# Fitting a minibinder to the helices of FlgB

The surface covered by this binder was mostly helical: a stretch of leucines, isoleucines, alanines and aromatic rings, interspersed with polar and charged side chains. It belonged to FlgB, a flagellar basal body rod protein from Solirubrobacterales.

Target sequence: MELFDTTQTGLERALSGSALRQEAIASNIANVNTPGYRRQDVDFQSALQAAWGEGRSAVEAVSPAVSVDPTAAVRQDGSSVDIDVESAAQSKNGLQYEAITTVLKTRNAILRSAIGIN

The binder, 73 residues long, met this surface mainly through its second and third helices.

Starting design: SAKEEFKAIVKRKVKKSDDKALRNAYKFLALLHDSGEKEIKGLKKEKGLSDEDVNSLFELLDNFFLPVIKKLA

Backbone model:
């Protein structure tokens, strides 16, 4: 069923996006003292939201990618990494990942309940 | 109701959060809830479920999603 395929694909892309964002955060932290380093970020939710209404093929085409964060303030050494920002981002990404995994559990519970209703 | 509370939290957090990443996370969670409702409606047609059974599945969906959005907030 196309709707279920879209949800499965979308959840897979969201997990990949959250994992990639964690890698970007780790890279930012590792480069906090690297002159000229620009903070990296991942924006996957907006792309998935836009694609979701168009169907599975559009969602499948979403490829979360690391990009420079243009809104991060640049310091005198040219770096735009702020450790307090990265710590907050790490915590928020962890909660978002947990939310996505909880949605998977909910989907499985709904499907199992529907099979058992008879 | 858990659905009404969930939707109120989404609306409030999307409007009032000054963090774009959090606004996008709340919007995405709302999308996933809408997808779950569509899946339940599809299961009703495919399995011939009664209105009572369908309402039980909607309650299950809402009761899972409400704690999730509260934790994210």
């Amino acid at each position: 069923m196309e709707l279920f395929d879209t949800t499965q694909t979308g959840l897979e892309r969201a997990l990949s996006g959250s994992a990639l964002r964690q890698e970007a955060i780790a890279s930012n932290i590792a480069n906090v003292n690297t002159p000229g380093y620009r903070r990296q970020d991942v924006d996957f939710q907006s792309a998935l939201q836009a694609a979701w209404g168009e169907g599975r093929s559009a969602v499948e085409a979403v490829s979360p990618a690391v990009s420079v964060d243009p809104t991060a303030a640049v310091r005198q050494d040219g770096s735009s990494v702020d450790i307090d920002v990265e710590s907050a981002a790490q915590s928020k990404n962890g909660l978002q990942y947990e939310a996505i995994t909880t949605v998977l559990k909910t989907r499985n519970a709904i499907l199992r309940s529907a099979i058992g209703i008879n | 109701s858990a659905k009404e509370e969930f939707k109120a939290i989404v609306k409030r957090k999307v409007k009032k959060s000054d963090d774009k990443a959090l606004r996008n996370a709340y919007k995405f969670l709302a999308l996933l809830h809408d997808s779950g409702e569509k899946e339940i409606k599809g299961l009703k047609k495919e399995k011939g479920l009664s209105d009572e059974d369908v309402n039980s599945l909607f309650e299950l969906l809402d009761n899972f999603f409400l704690p999730v959005i509260k934790k994210l907030a």

Every structure and outcome here was computed rather than measured, so effects on binding are at best educated guesses. Each mutant was made from the current lead, initially the starting design, and compared with it.

## 1. S35Y

The prediction placed S35Y below the current lead. The binder's Ser35, in helix 2, had hydrogen-bonded to target Thr7 and rested against target Trp52. The mutant had no reliable pose, but a tyrosine ring may have been too large for that space.

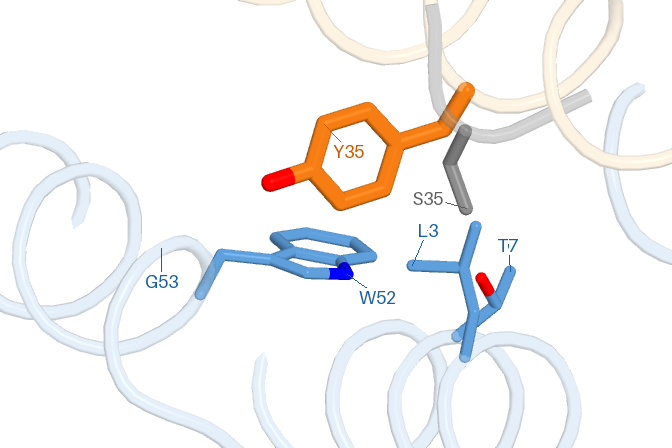
S35Y near target Thr7 and Trp52, with the old side chain gray, the new one orange and target residues blue. Throughout, dashed lines are the polar contacts of just the one model drawn; the description keeps to bonds found in a majority of the models.

## 2. L31M and E39W

The binder was altered by L31M and E39W, and its predicted grip loosened. In helix 2, Leu31 had touched target Gln49 and Trp52, while Glu39 had made a hydrogen bond to target Thr7 and a salt bridge to target Arg107. Tryptophan cannot supply that charge, though paired changes and an uncertain pose left the blame unassigned.

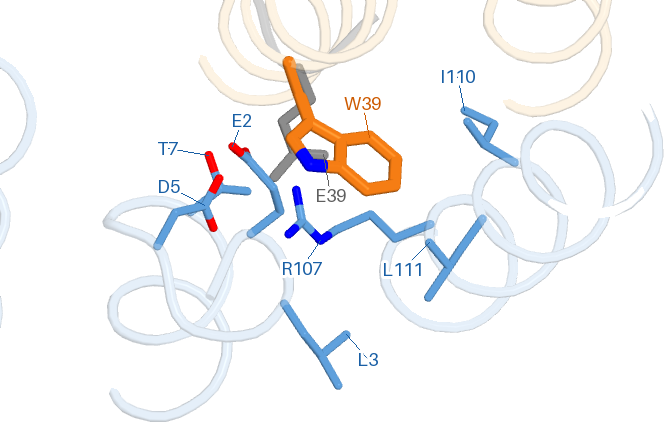
E39W among target Leu3, Thr7, Arg107 and Leu111.

## 3. D53W

Basically, D53W pushed predicted binding downward. Asp53, in the binder's third helix, had leaned on target Ile117. Tryptophan might seem a natural partner for isoleucine, but the mutant could not be placed with confidence, and the old contact did not explain the loss.

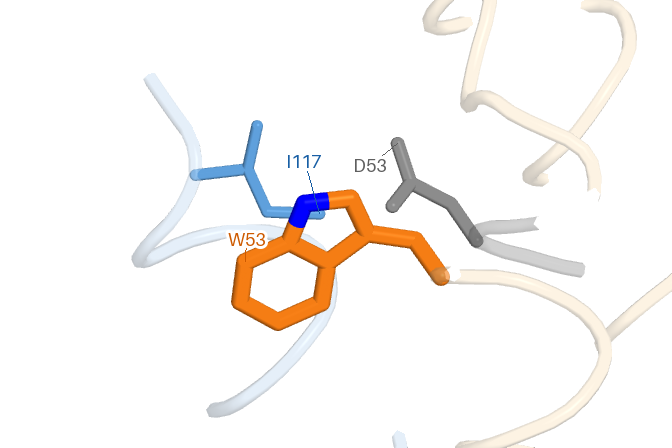
D53W beside target Ile117.

## 4. L22Y and F28V

The outcome of L22Y with F28V was a predicted loss of binding. In binder helix 2, Leu22 had lain against target Lys92, and Phe28 had nestled among target Ala14, Gln45, Leu48 and Trp52. Valine might have underfilled that site, or tyrosine crowded its own; no trustworthy pose emerged to decide.

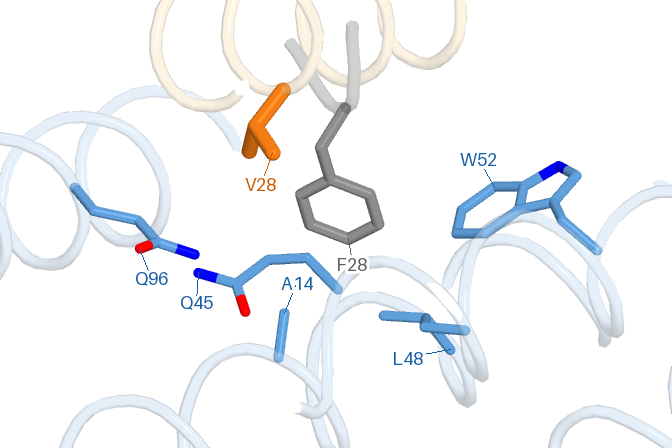
F28V among target Ala14, Gln45, Leu48 and Trp52.

## 5. N24S and E39K

Modelled against the target, N24S with E39K ranked below the current lead. Binder Asn24, in helix 2, had hydrogen-bonded to target Ser46, which a shorter serine might not reach. Lysine at binder position 39 would bring a positive charge toward target Arg107. Either could have hurt, and the new contacts were unresolved.

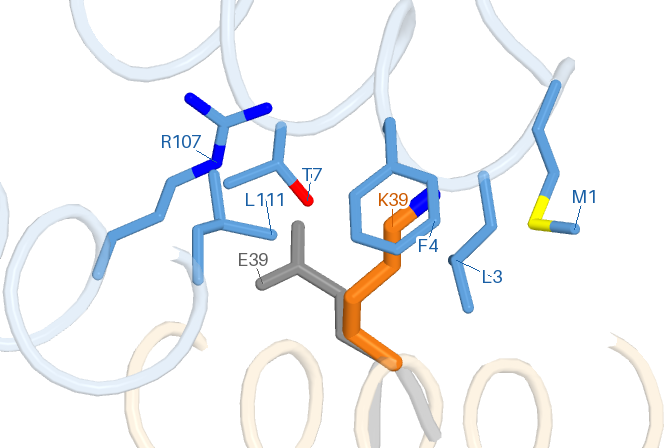
E39K, laid onto the earlier design's pose, near target Phe4, Thr7 and Arg107.

## 6. S35R

S35R loosened the binder's expected hold. Like tyrosine, arginine replaced the small serine beside target Thr7 and Trp52 and yielded no dependable pose. Losses with such different large side chains suggested that room was limited here.

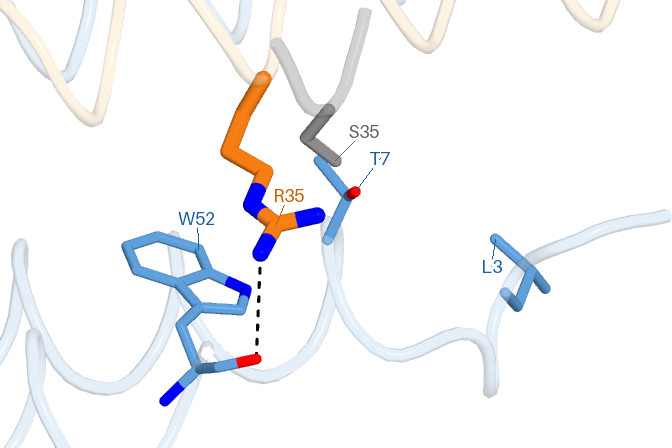
S35R with target Leu3, Thr7 and Trp52.

## 7. K38I

K38I drove computed binding down. The binder's Lys38, in helix 2, had only grazed target Leu3, and the isoleucine's placement was uncertain. So faint a contact offered no explanation.

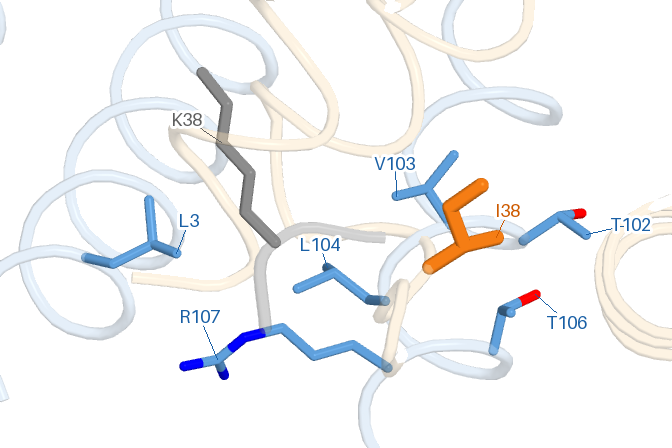
K38I, laid onto the earlier design's pose, with target Leu3, Val103 and Arg107.

## 8. K71R

The result of K71R was weaker predicted binding. Lys71, late in binder helix 3, had lain along target Leu95 and formed a salt bridge with target Glu98. Arginine kept the charge, so its broader tip may have been the problem, but there was no firm pose to check.

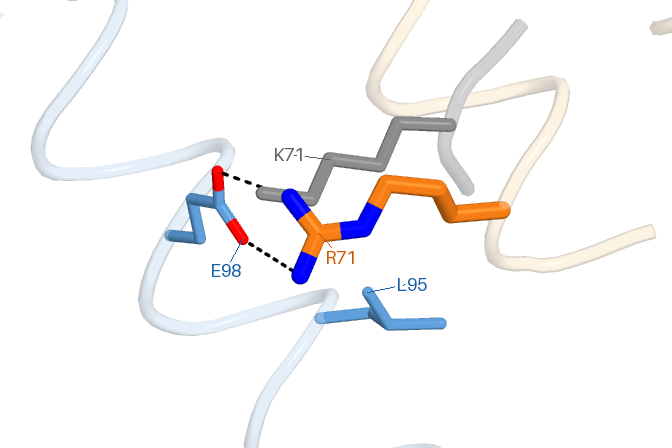
K71R beside target Leu95 and Glu98.

## 9. F64V

The prediction put F64V far above the current lead. Phe64, in binder helix 3, had pressed against target Thr106 and Ala109, whereas valine touched only the threonine. Elsewhere, binder Leu72 gained contact with target Gln96, and binder Ser35 lost its packing against target Trp52.

A large ring is not always an asset: this one may have kept the helix from settling comfortably. F64V was carried forward.

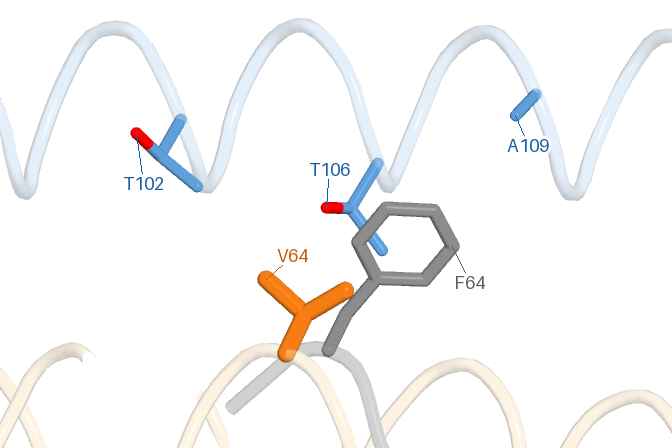
F64V facing target Thr102, Thr106 and Ala109.

## 10. G36I

The binder was next altered by G36I, and its modelled grip tightened greatly. Gly36, in helix 2, had made no lasting contact with the target. Isoleucine reached target Arg107, and binder Ser35 returned to target Trp52.

Arginine's hydrocarbon stem makes a good nonpolar partner, and glycine tends to destabilize helices, so the change may have both filled a gap and steadied the helix. G36I joined F64V in the current lead.

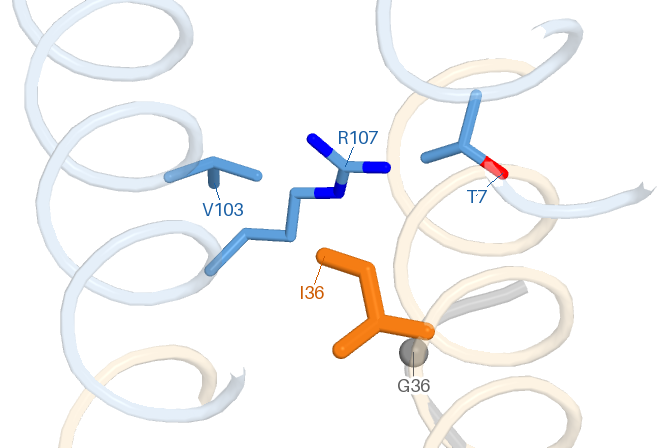
G36I near target Thr7, Val103 and Arg107.

## 11. D53G

Basically, D53G moved predicted binding nowhere. Glycine gave up the contact with target Ile117, and a backbone hydrogen bond between binder Lys47 and target Asn118 disappeared, while binder Leu57 picked up target Ala114. The aspartate looked dispensable, hinting that the earlier trouble lay with tryptophan itself. The current lead stayed.

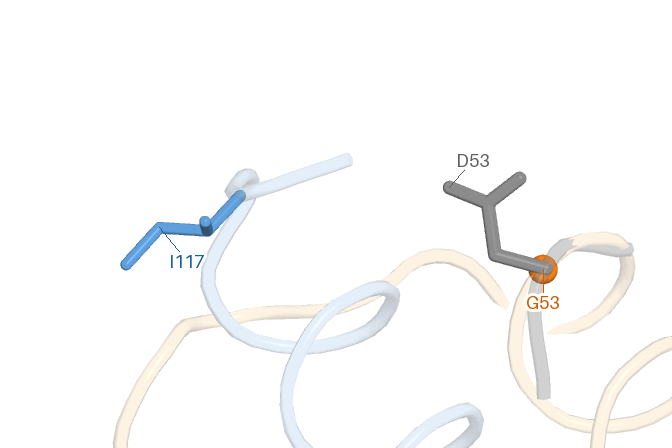
D53G beside target Ile117.

## 12. L60M

The outcome of L60M was no real change in computed binding. Leu60, in binder helix 3, had touched target Ile110; methionine kept that contact and added target Ala109. One nonpolar side chain apparently served as well as the other, and leucine was retained.

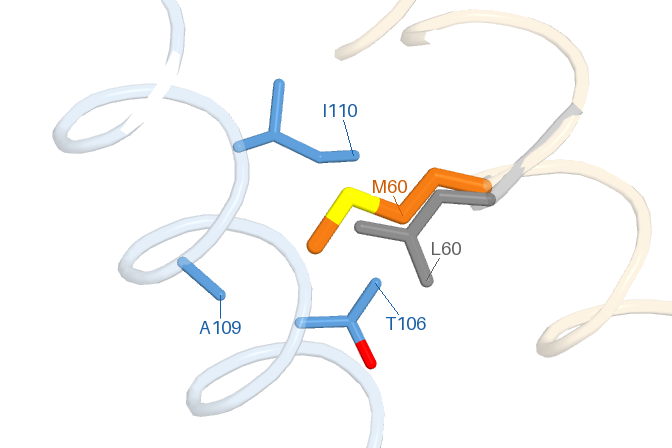
L60M with target Thr106, Ala109 and Ile110.

## 13. F28N and L32Y

F28N with L32Y was predicted to be level with the current lead. Binder Asn28 gave up the ring's contacts with target Ala14, Leu48 and Trp52, but hydrogen-bonded to target Gln49 and the backbone of target Gln45. One turn along helix 2, Tyr32 met target Leu11, Trp52 and Val103, just as leucine had.

New polar contacts, including one from binder Asn24 to target Gln49, may have offset the lost packing. Neither change was kept.

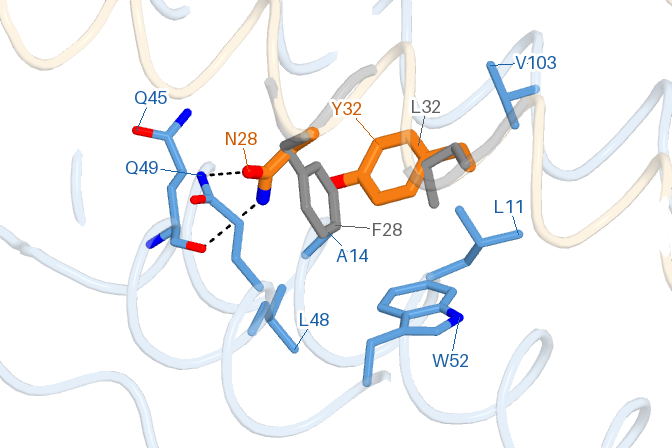
F28N and L32Y with target Leu11, Gln45, Gln49, Trp52 and Val103.

## 14. E39Y

With E39Y, the binder's predicted grip loosened sharply. Tyrosine lay against target Phe4, Arg107, Ile110 and Leu111, but the salt bridge to Arg107 was gone. Binder Ile36 also lost that arginine, and binder Leu60 lost target Ile110.

Every mutant replacing Glu39 had fared worse, and this one isolated the position. Its charge probably mattered, though bulk could also have disturbed its neighbours. The glutamate stayed.

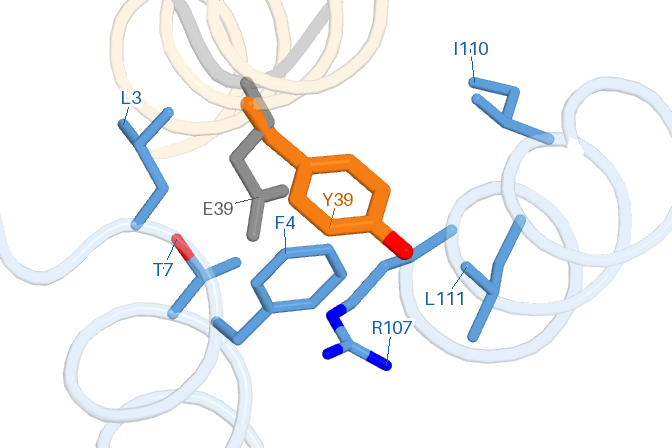
E39Y among target Phe4, Arg107, Ile110 and Leu111.

## 15. K27S

K27S pushed expected binding neither up nor down. Lysine and serine alike merely brushed target Gln49 from binder helix 2, so there was presumably little to lose. The change was not adopted.

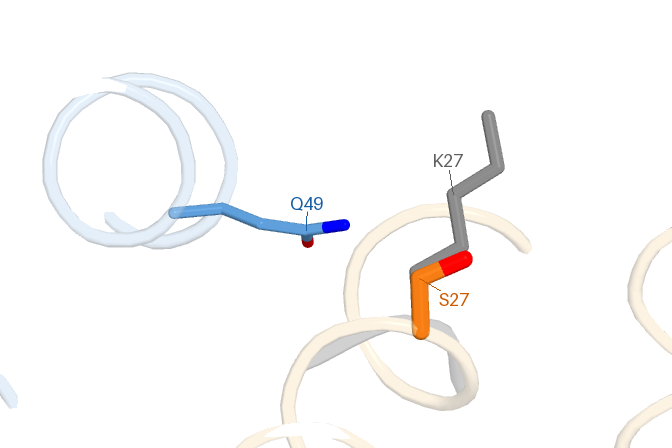
K27S near target Gln49.

## 16. A73P

The result of A73P was essentially unchanged predicted binding. The binder's terminal alanine had no stable partner, while proline touched target Leu95. A contact at the loose end of a chain may count for little, and alanine remained.

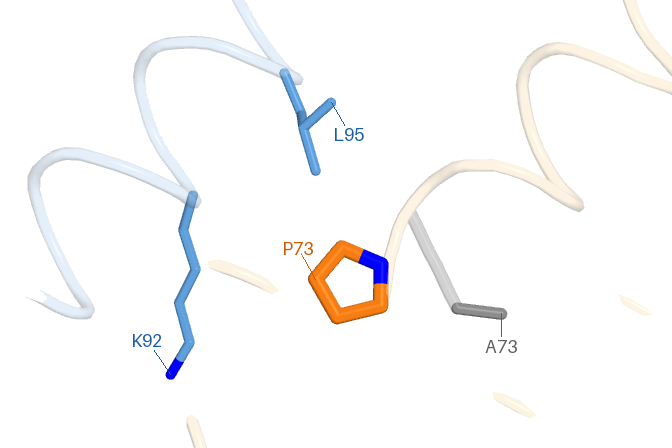
A73P near target Lys92 and Leu95.

## 17. A21H and G42V

The prediction placed A21H with G42V above the current lead. Neither position, at opposite ends of binder helix 2, had engaged the target consistently. His21 now hydrogen-bonded to target Arg21, Asp41 and Asp43, while binder Val42 rested on target Phe4. Binder Lys20 also gained a salt bridge to target Asp43, and binder Glu39 regained its hydrogen bond to target Thr7.

Histidine can both donate and accept hydrogen bonds, which suits a patch of mixed charge, and valine suits an aromatic neighbour. Their contributions could not be separated, and both were kept.

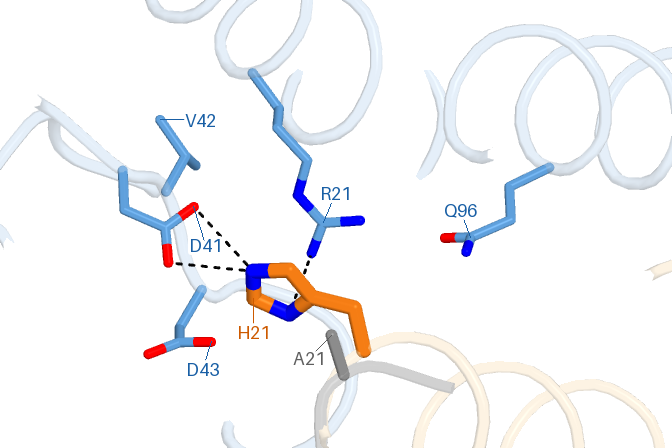
A21H among target Arg21, Asp41 and Asp43.

## What FlgB wants from a binder

The best design carried A21H, G36I, G42V and F64V. It ranked far above the start, with a confidently predicted interface.

Final sequence: SAKEEFKAIVKRKVKKSDDKHLRNAYKFLALLHDSIEKEIKVLKKEKGLSDEDVNSLFELLDNVFLPVIKKLA

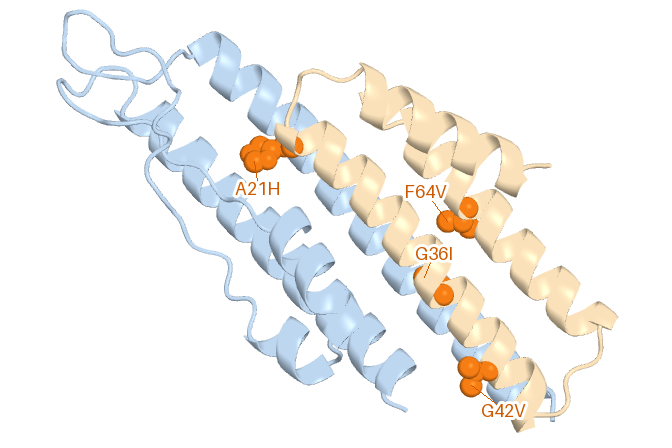
The final complex, with the target pale blue, the binder pale orange and side chains that differ from the start as orange spheres.

The predictions favored a largely nonpolar face on binder helix 2, with Phe28, Leu31 and Leu32 around target Trp52, although Asn28 paired with Tyr32 was tolerated. They preferred a small serine at position 35, and isoleucine at 36 with glutamate at 39 to give target Arg107 both packing and an opposite charge. Histidine at binder position 21 and valine at 42 helped as a pair.

On binder helix 3, they favored compact valine at 64 against target Thr106, leucine or methionine at 60 against target Ile110, and lysine at 71 beside target Glu98. They argued against bulky side chains at binder positions 35, 53 and 64, isoleucine at 38, arginine at 71, and giving up the glutamate at 39.